# Reading a nanobody interface on an amino acid racemase

The target was an amino acid racemase from Rhodobacterales.

Target sequence: MNTPRPIGILGGMGPEATVLMMQRIISCTPAARDQDHIQLLVDSNPQVPSRIDHLIRRTGPDPAPVLAGMAQQLETMGARALVMPCNTAHFYAPAITAACGIPLISMIEVVPDAIKASGLPVRKVGILASPAVRMTGIYDAPARSRGLAPLYCADEDEVLDLIQTIKAEGVTDASRQRLALLAAGLQAEGAECLVTACTEFSLLFDGLEADIPAFDALNETCRAVVDFAMQDLRTG

Starting nanobody, numbered sequentially along the chain: EVQLVESGGGLVQPGRSLTLSCAASGFTFSDHYTGWYRQAPGKQRELVAAIRGGRTRYADSVKGRFTISRDNAKNSIYLQMNSLRPEDTALYYCAAFVYKERRAYWGQGTQVTVSS

Structure prediction before any mutation:
Amino acid sequence: MNTPRPIGILGGMGPEATVLMMQRIISCTPAARDQDHIQLLVDSNPQVPSRIDHLIRRTGPDPAPVLAGMAQQLETMGARALVMPCNTAHFYAPAITAACGIPLISMIEVVPDAIKASGLPVRKVGILASPAVRMTGIYDAPARSRGLAPLYCADEDEVLDLIQTIKAEGVTDASRQRLALLAAGLQAEGAECLVTACTEFSLLFDGLEADIPAFDALNETCRAVVDFAMQDLRTG
Amino acid sequence: EVQLVESGGGLVQPGRSLTLSCAASGFTFSDHYTGWYRQAPGKQRELVAAIRGGRTRYADSVKGRFTISRDNAKNSIYLQMNSLRPEDTALYYCAAFVYKERRAYWGQGTQVTVSS
Repeated sequence: MNTPRPIGILGGMGPEATVLMMQRIISCTPAARDQDHIQLLVDSNPQVPSRIDHLIRRTGPDPAPVLAGMAQQLETMGARALVMPCNTAHFYAPAITAACGIPLISMIEVVPDAIKASGLPVRKVGILASPAVRMTGIYDAPARSRGLAPLYCADEDEVLDLIQTIKAEGVTDASRQRLALLAAGLQAEGAECLVTACTEFSLLFDGLEADIPAFDALNETCRAVVDFAMQDLRTG
Repeated sequence: EVQLVESGGGLVQPGRSLTLSCAASGFTFSDHYTGWYRQAPGKQRELVAAIRGGRTRYADSVKGRFTISRDNAKNSIYLQMNSLRPEDTALYYCAAFVYKERRAYWGQGTQVTVSS
């Protein structure tokens, strides 16, 4: 078996984040030719019920059965692992993993693991993410089990406004400066490293001017996907 | 191969000054988060000072006494330690966080001992 293991993407949450994950997996793959790349089996389903409506507003249908069904279909198509380019969707990870026999490469586990594997002696982790991540607490237990303590931005209105501005206008010098100010706020609250944990902030990650080490959740997850997909090829 | 080599440690009396240097090979300091950490016996390794681009950061315990600097031409960072106290006694490490690898590289450490 000398080909990468196929990966299933539970996507559509949103559709743009799904495309970005595919792009980043390609970018992370050491490849000289097309056949070196990973088969991506993608269900870009924007009809998955709103996670925010269900978890925060307490309205609307439960996304879990839809996500579980997507997981089963991707397994049937030959996926050897699943991944989701959506932080908030990881609240439903138990339903996904119960529905199929293949692992979920979990963003909320991969990021704390990457921080620990870096060798940095840090505990307090500043998370640059939408307020839904704080409100759902999806990073809290995974971080704490690795000796890390999440910190979230105090000015949640600024976080939301910045996300919307990036969606509407794309990456600008002004949006970079605004993200740097949010990062500085987390640093002032004692963050020893940073995590960008939403798609809009991932677009800014390479240019992020921070005075402390930083990690991007999408990039770390994509690297974990490549590591998993390439595992049989690295036996030597 | 990334290598970090510290020098400049030693035994000094309280109130005196000392300069640590760290030379790098295998990467360029100017593109990365780099700095000095220290570890006293029985304690965890802690940040002393860091530099990225033109921005610097200091632990509260050393602000106003220590200064970090970078010389891009020599691919080196320095720690100027003034008004040294016995509490500054530790093994001092040079570190670099390489963003593309998401990995911290460490030197072997240089001992600073402040005692009368």

All structures and binding effects described here were predicted by computer rather than measured in a laboratory.

## CDR3 and CDR1

The first candidate, binder Arg102 to His in CDR3, was likely a major setback. Arginine had rested against the target's Phe215 and formed a salt bridge with Glu220, while sitting near the like charge of Arg223. With histidine, the complex could not be modelled reliably, so contacts offered no explanation.

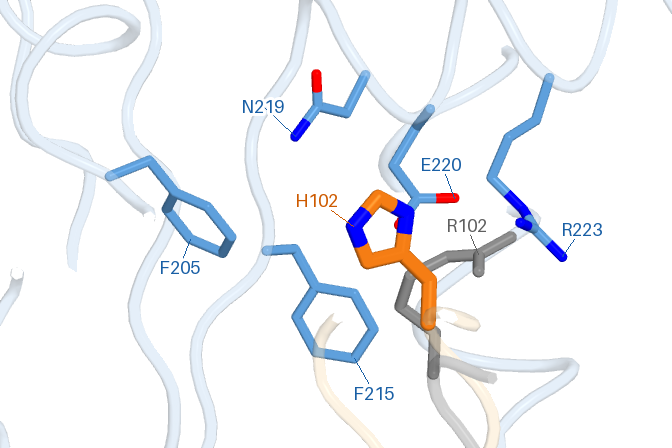
Arg102 to His, with the old side chain gray, the new one orange, and target residues including Phe215, Glu220 and Arg223 blue. The close-ups each come from a single predicted structure, whose polar contacts are dashed; the description keeps to bonds found in a majority of the models.

Due to Phe97 to Trp and Ala104 to Trp, made together in CDR3, the predicted interaction was severely undermined. Both original residues had touched target Leu120, and Phe97 also met Pro213 and Phe215. Two tryptophans may have been too bulky, but no dependable pose emerged and neither could be blamed individually.

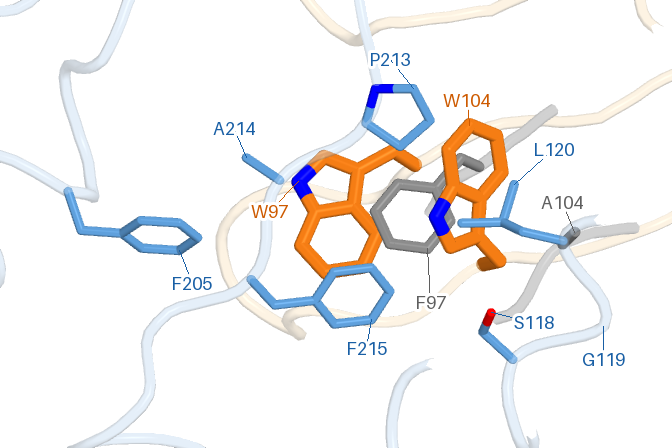
Phe97 to Trp and Ala104 to Trp, with target Ser118, Leu120, Pro213 and Phe215.

Next came Asp31 to Ala in CDR1, which left predicted binding about the same. Neither side chain made steady contact with the target, and the starting design remained the parent sequence.

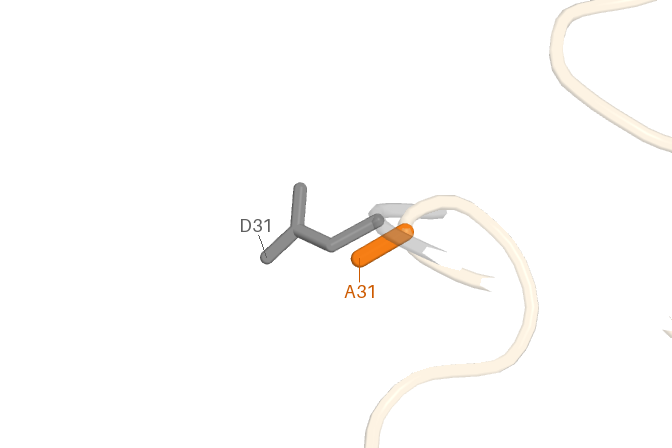
Asp31 to Ala, with no target residue close enough to draw.

## CDR3 along the target's helices

The predicted effect of Arg102 to Ser on binding was favorable. Serine kept the contact with target Phe215 and hydrogen-bonded to both Glu220 and Arg223. A small, neutral hydroxyl may suit this pair of opposite charges because it repels neither. Elsewhere, the backbone of binder Lys100 gained a hydrogen bond to target Arg223, while binder Tyr99 lost its contacts with target Ile212 and Pro213. This candidate became the parent sequence.

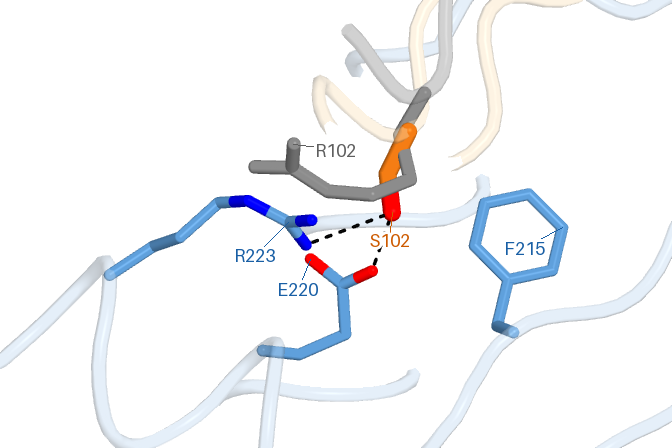
Arg102 to Ser beside target Phe215, Glu220 and Arg223.

Ala104 to Val was likely a setback. The backbone hydrogen bond to target Ser118 survived, and valine touched Gly119 as well as Leu120. However, binder Trp106 lost a hydrogen bond to target Gly119, and binder Arg57 lost contact with target Asp211. The branched side chain may have nudged the partners out of register.

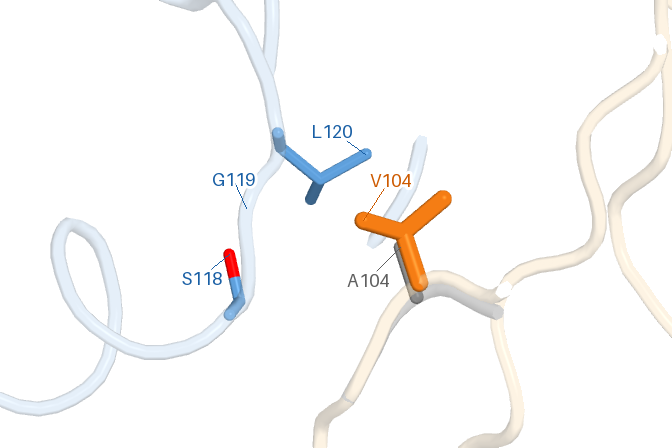
Ala104 to Val beside target Ser118, Gly119 and Leu120.

Due to Tyr99 to Lys in CDR3, the modelled interaction was greatly reinforced. Tyrosine had lain against target Phe205 and Ala214. Lysine still touched Phe205 and added hydrogen bonds to the backbones of Phe205 and Leu208, probably because its flexible chain could bring an amino group to their carbonyl oxygens. The substitution was carried forward.

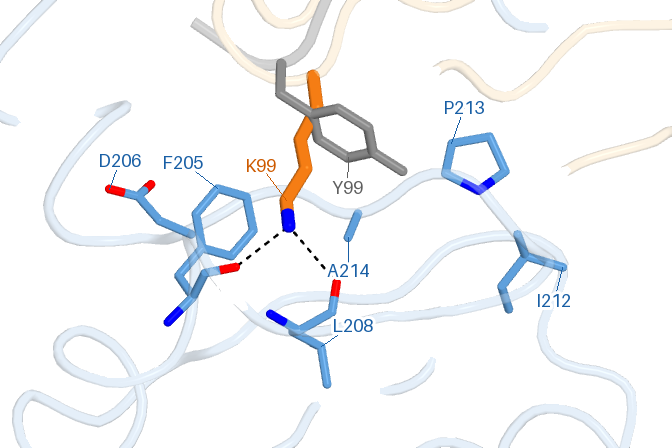
Tyr99 to Lys among target Phe205, Asp206, Leu208 and Ala214.

## Across the three binding loops

In CDR1, Phe29 to Val made no appreciable difference to predicted binding. Neither residue engaged the target consistently, and the parent sequence kept phenylalanine.

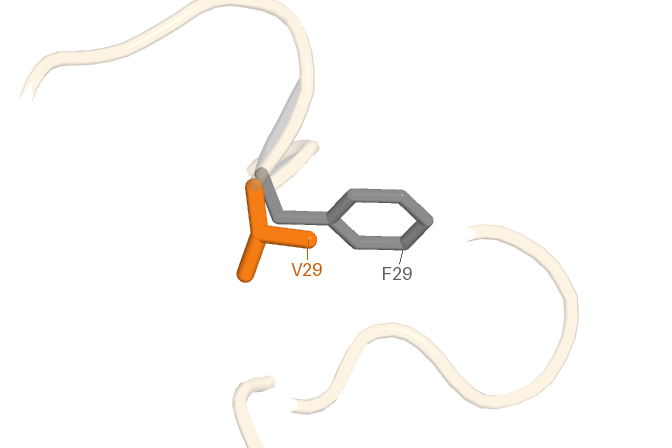
Phe29 to Val, with no target residue near enough to show.

The computed effect of pairing Arg52 to Asn in CDR2 with Val98 to Phe in CDR3 was favorable. Arginine had only grazed target Leu208, Glu209 and Ala210, whereas the shorter asparagine hydrogen-bonded to the Ala210 backbone. Position 98 had no steady target contact before or after. The new bond was a plausible cause, but an influence of Phe98 on loop shape could not be excluded. Both substitutions joined the parent sequence.

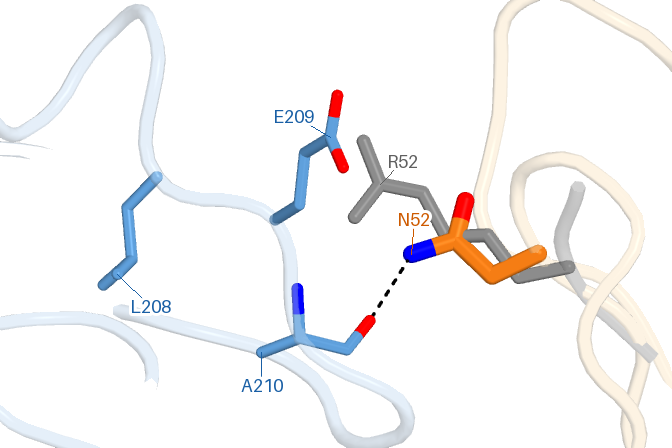
Arg52 to Asn and Val98 to Phe, with target Leu208, Glu209 and Ala210.

Ala104 to Leu was likely a step backward. Like valine, leucine preserved the backbone bond to target Ser118 and touched Gly119 in addition to Leu120. Extra contact again brought no benefit, suggesting limited room beside this target loop.

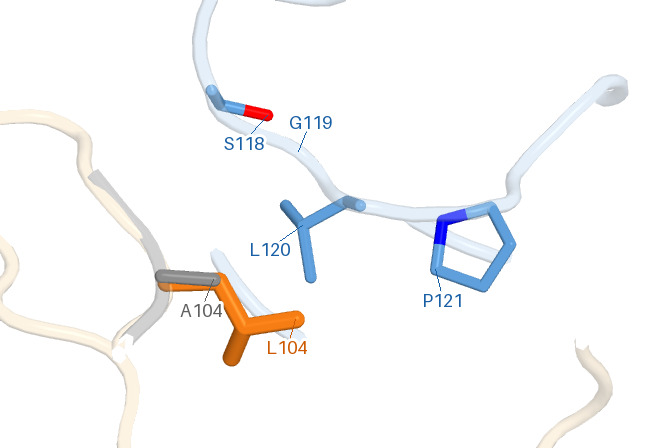
Ala104 to Leu beside target Ser118 through Pro121.

With Tyr33 to Phe in CDR1, the predicted interaction was essentially undisturbed. Either ring lay against target Asp211, Ile212 and Pro213, so the hydroxyl appeared dispensable. Binder Arg57 picked up a contact with target Gln187, but the substitution was not kept.

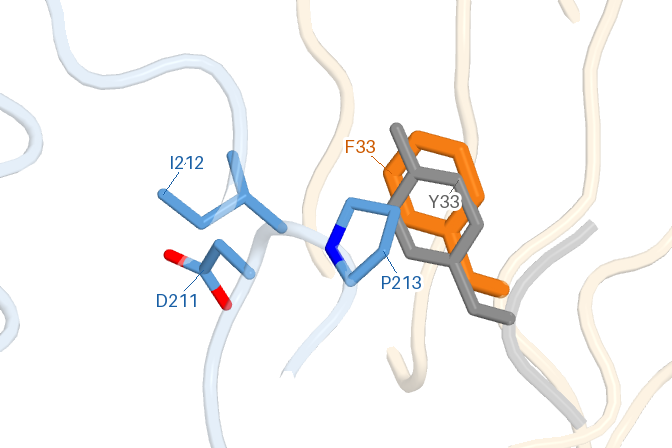
Tyr33 to Phe beside target Asp211, Ile212 and Pro213.

## Around the target's Phe205 to Pro213 stretch

Then came Lys99 to Tyr together with Ala104 to Asn, which badly hurt predicted binding. Tyrosine touched target Phe205 and Ala214 but gave up lysine's backbone hydrogen bonds, which in this parent sequence reached Phe205, Asp206 and Leu208. Asparagine retained alanine's contacts, while the binder's framework residues Arg45 and Trp106 parted from target Pro121. The lost bonds probably mattered, although each substitution's share was unresolved.

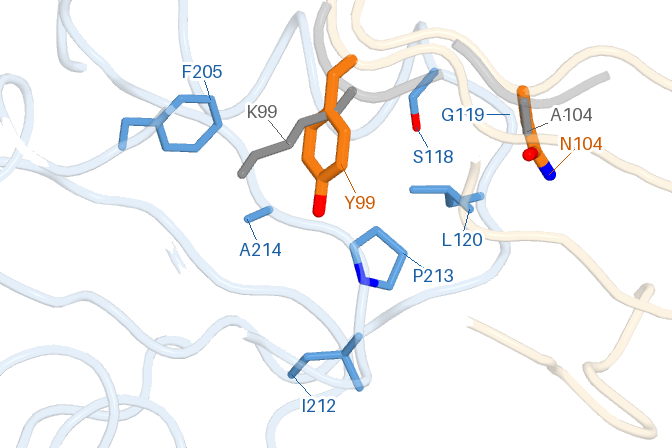
Lys99 to Tyr and Ala104 to Asn, with target Ser118, Leu120, Phe205 and Ala214.

The modelled effect of Lys99 to Phe was strongly detrimental. The ring settled against target Pro213 and Ala214, and all three hydrogen bonds disappeared. Phenylalanine's side chain has no donor, and nonpolar contact apparently could not compensate.

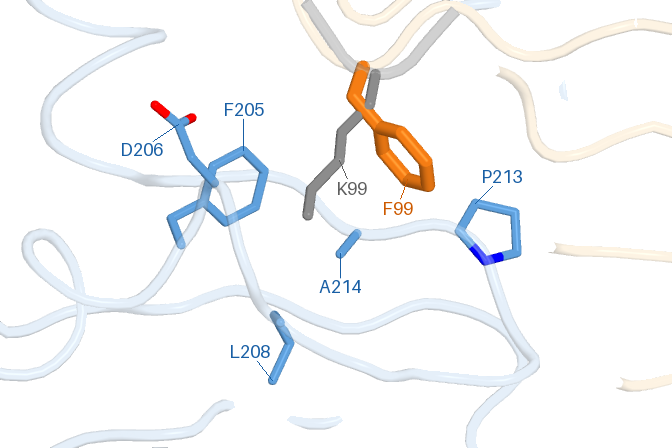
Lys99 to Phe among target Phe205, Asp206, Leu208, Pro213 and Ala214.

Arg55 to Lys in CDR2 was likely a wash. Both long, positive side chains touched target Asp211, which seemed to accept either. Binder Trp106 gained a contact with target Gly119, but the parent sequence stayed as it was.

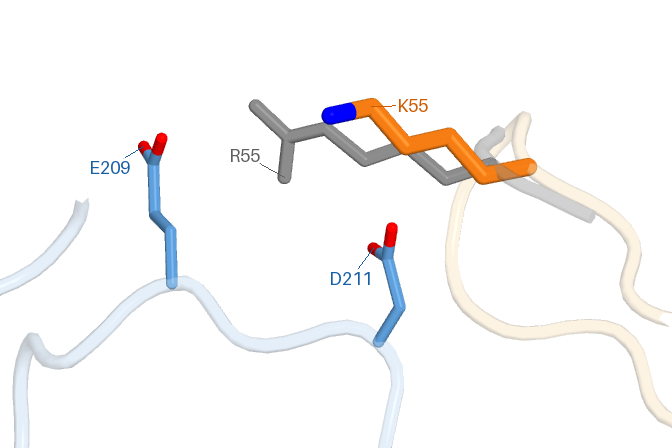
Arg55 to Lys near target Glu209 and Asp211.

Due to Lys99 to Gly, the computed interaction was undermined. Lacking a side chain, glycine lost the hydrogen bonds and held no steady target contact. The penalty was smaller than with phenylalanine, hinting that an ill-suited ring cost more than an empty space.

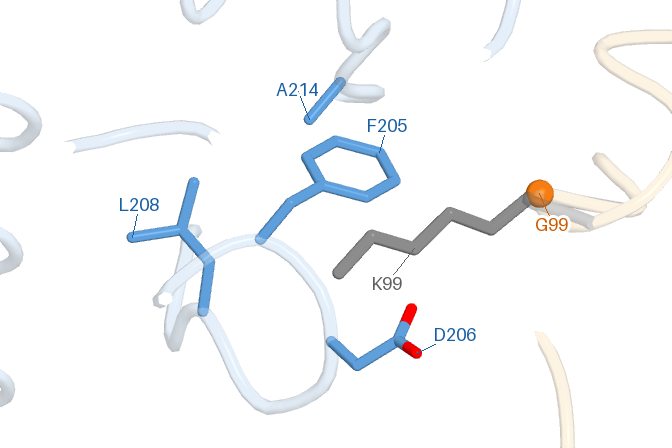
Lys99 to Gly near target Phe205, Asp206, Leu208 and Ala214.

## CDR3 beside the target's Phe215 and Arg223

Another candidate carried Phe97 to Leu, which sharply weakened predicted binding. Leucine still reached target Leu120 and Pro213 but missed Phe215, and binder Ser102 lost its hydrogen bond to target Arg223. New contacts from binder Tyr33 and Trp106 did not make up the difference. The aromatic ring was probably needed to span this hydrophobic patch.

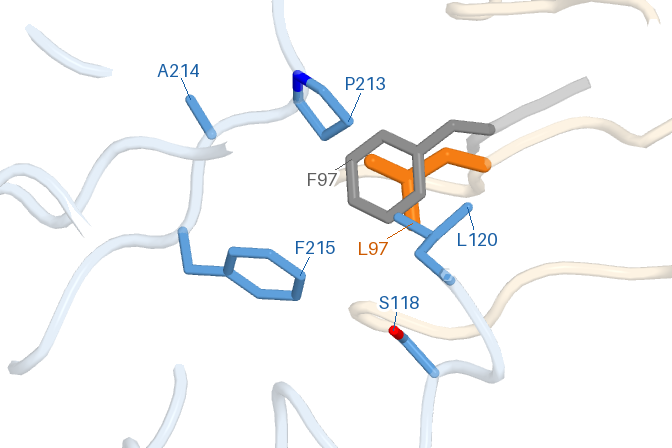
Phe97 to Leu among target Leu120, Pro213 and Phe215.

The expected effect of Lys100 to Ala on binding was neutral. This position bonded to target Arg223 through its backbone, which alanine could do too. The substitution was not carried forward.

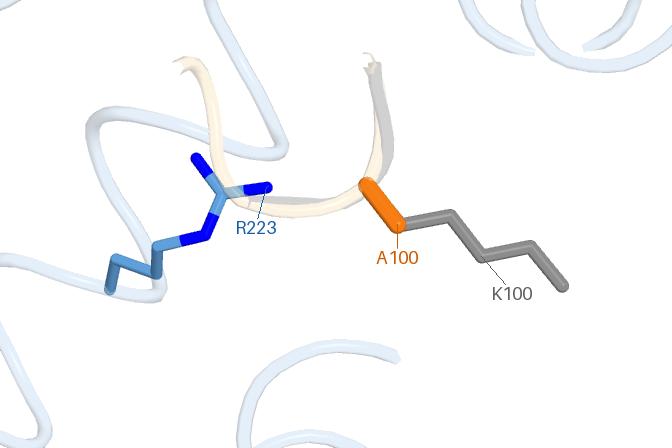
Lys100 to Ala beside target Arg223.

## The interface as a whole

The best design combined Arg52 to Asn, Val98 to Phe, Tyr99 to Lys and Arg102 to Ser. It was predicted to bind far better than the starting nanobody, and its interface was modelled with confidence.

Its sequence: EVQLVESGGGLVQPGRSLTLSCAASGFTFSDHYTGWYRQAPGKQRELVAAINGGRTRYADSVKGRFTISRDNAKNSIYLQMNSLRPEDTALYYCAAFFKKESRAYWGQGTQVTVSS

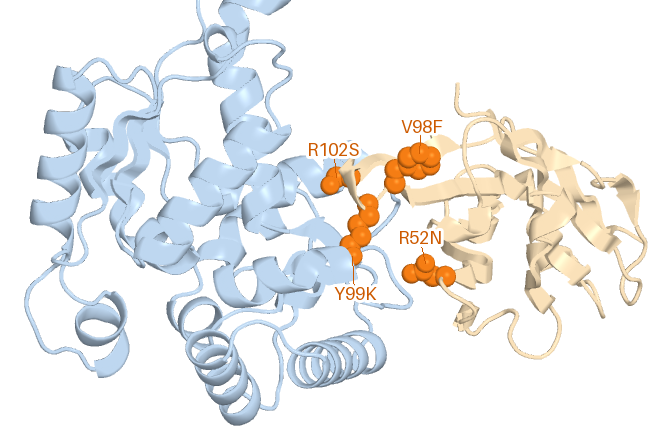
The whole complex, with the target pale blue, the binder pale orange, and side chains that differ from the start as orange spheres.

The predictions favored an interface carried by four CDR3 positions. Position 97 wanted phenylalanine across target Leu120, Pro213 and Phe215. Position 99 wanted lysine, a long donor that reached the backbone of target Phe205, Asp206 and Leu208. Position 102 did best with a small, polar serine between target Glu220 and Arg223, and position 104 with a compact alanine whose backbone paired with target Ser118.

Around that core, the predictions favored binder Asn52 and Phe98 as a pair, and accepted either tyrosine or phenylalanine at 33 and either arginine or lysine at 55. Framework residues Tyr37, Arg45 and Trp106 met target Pro121 but were never varied. The choices to avoid, in these models, were leucine at 97, a ring or glycine at 99, histidine at 102, larger aliphatic side chains at 104, and tryptophans at 97 and 104 together.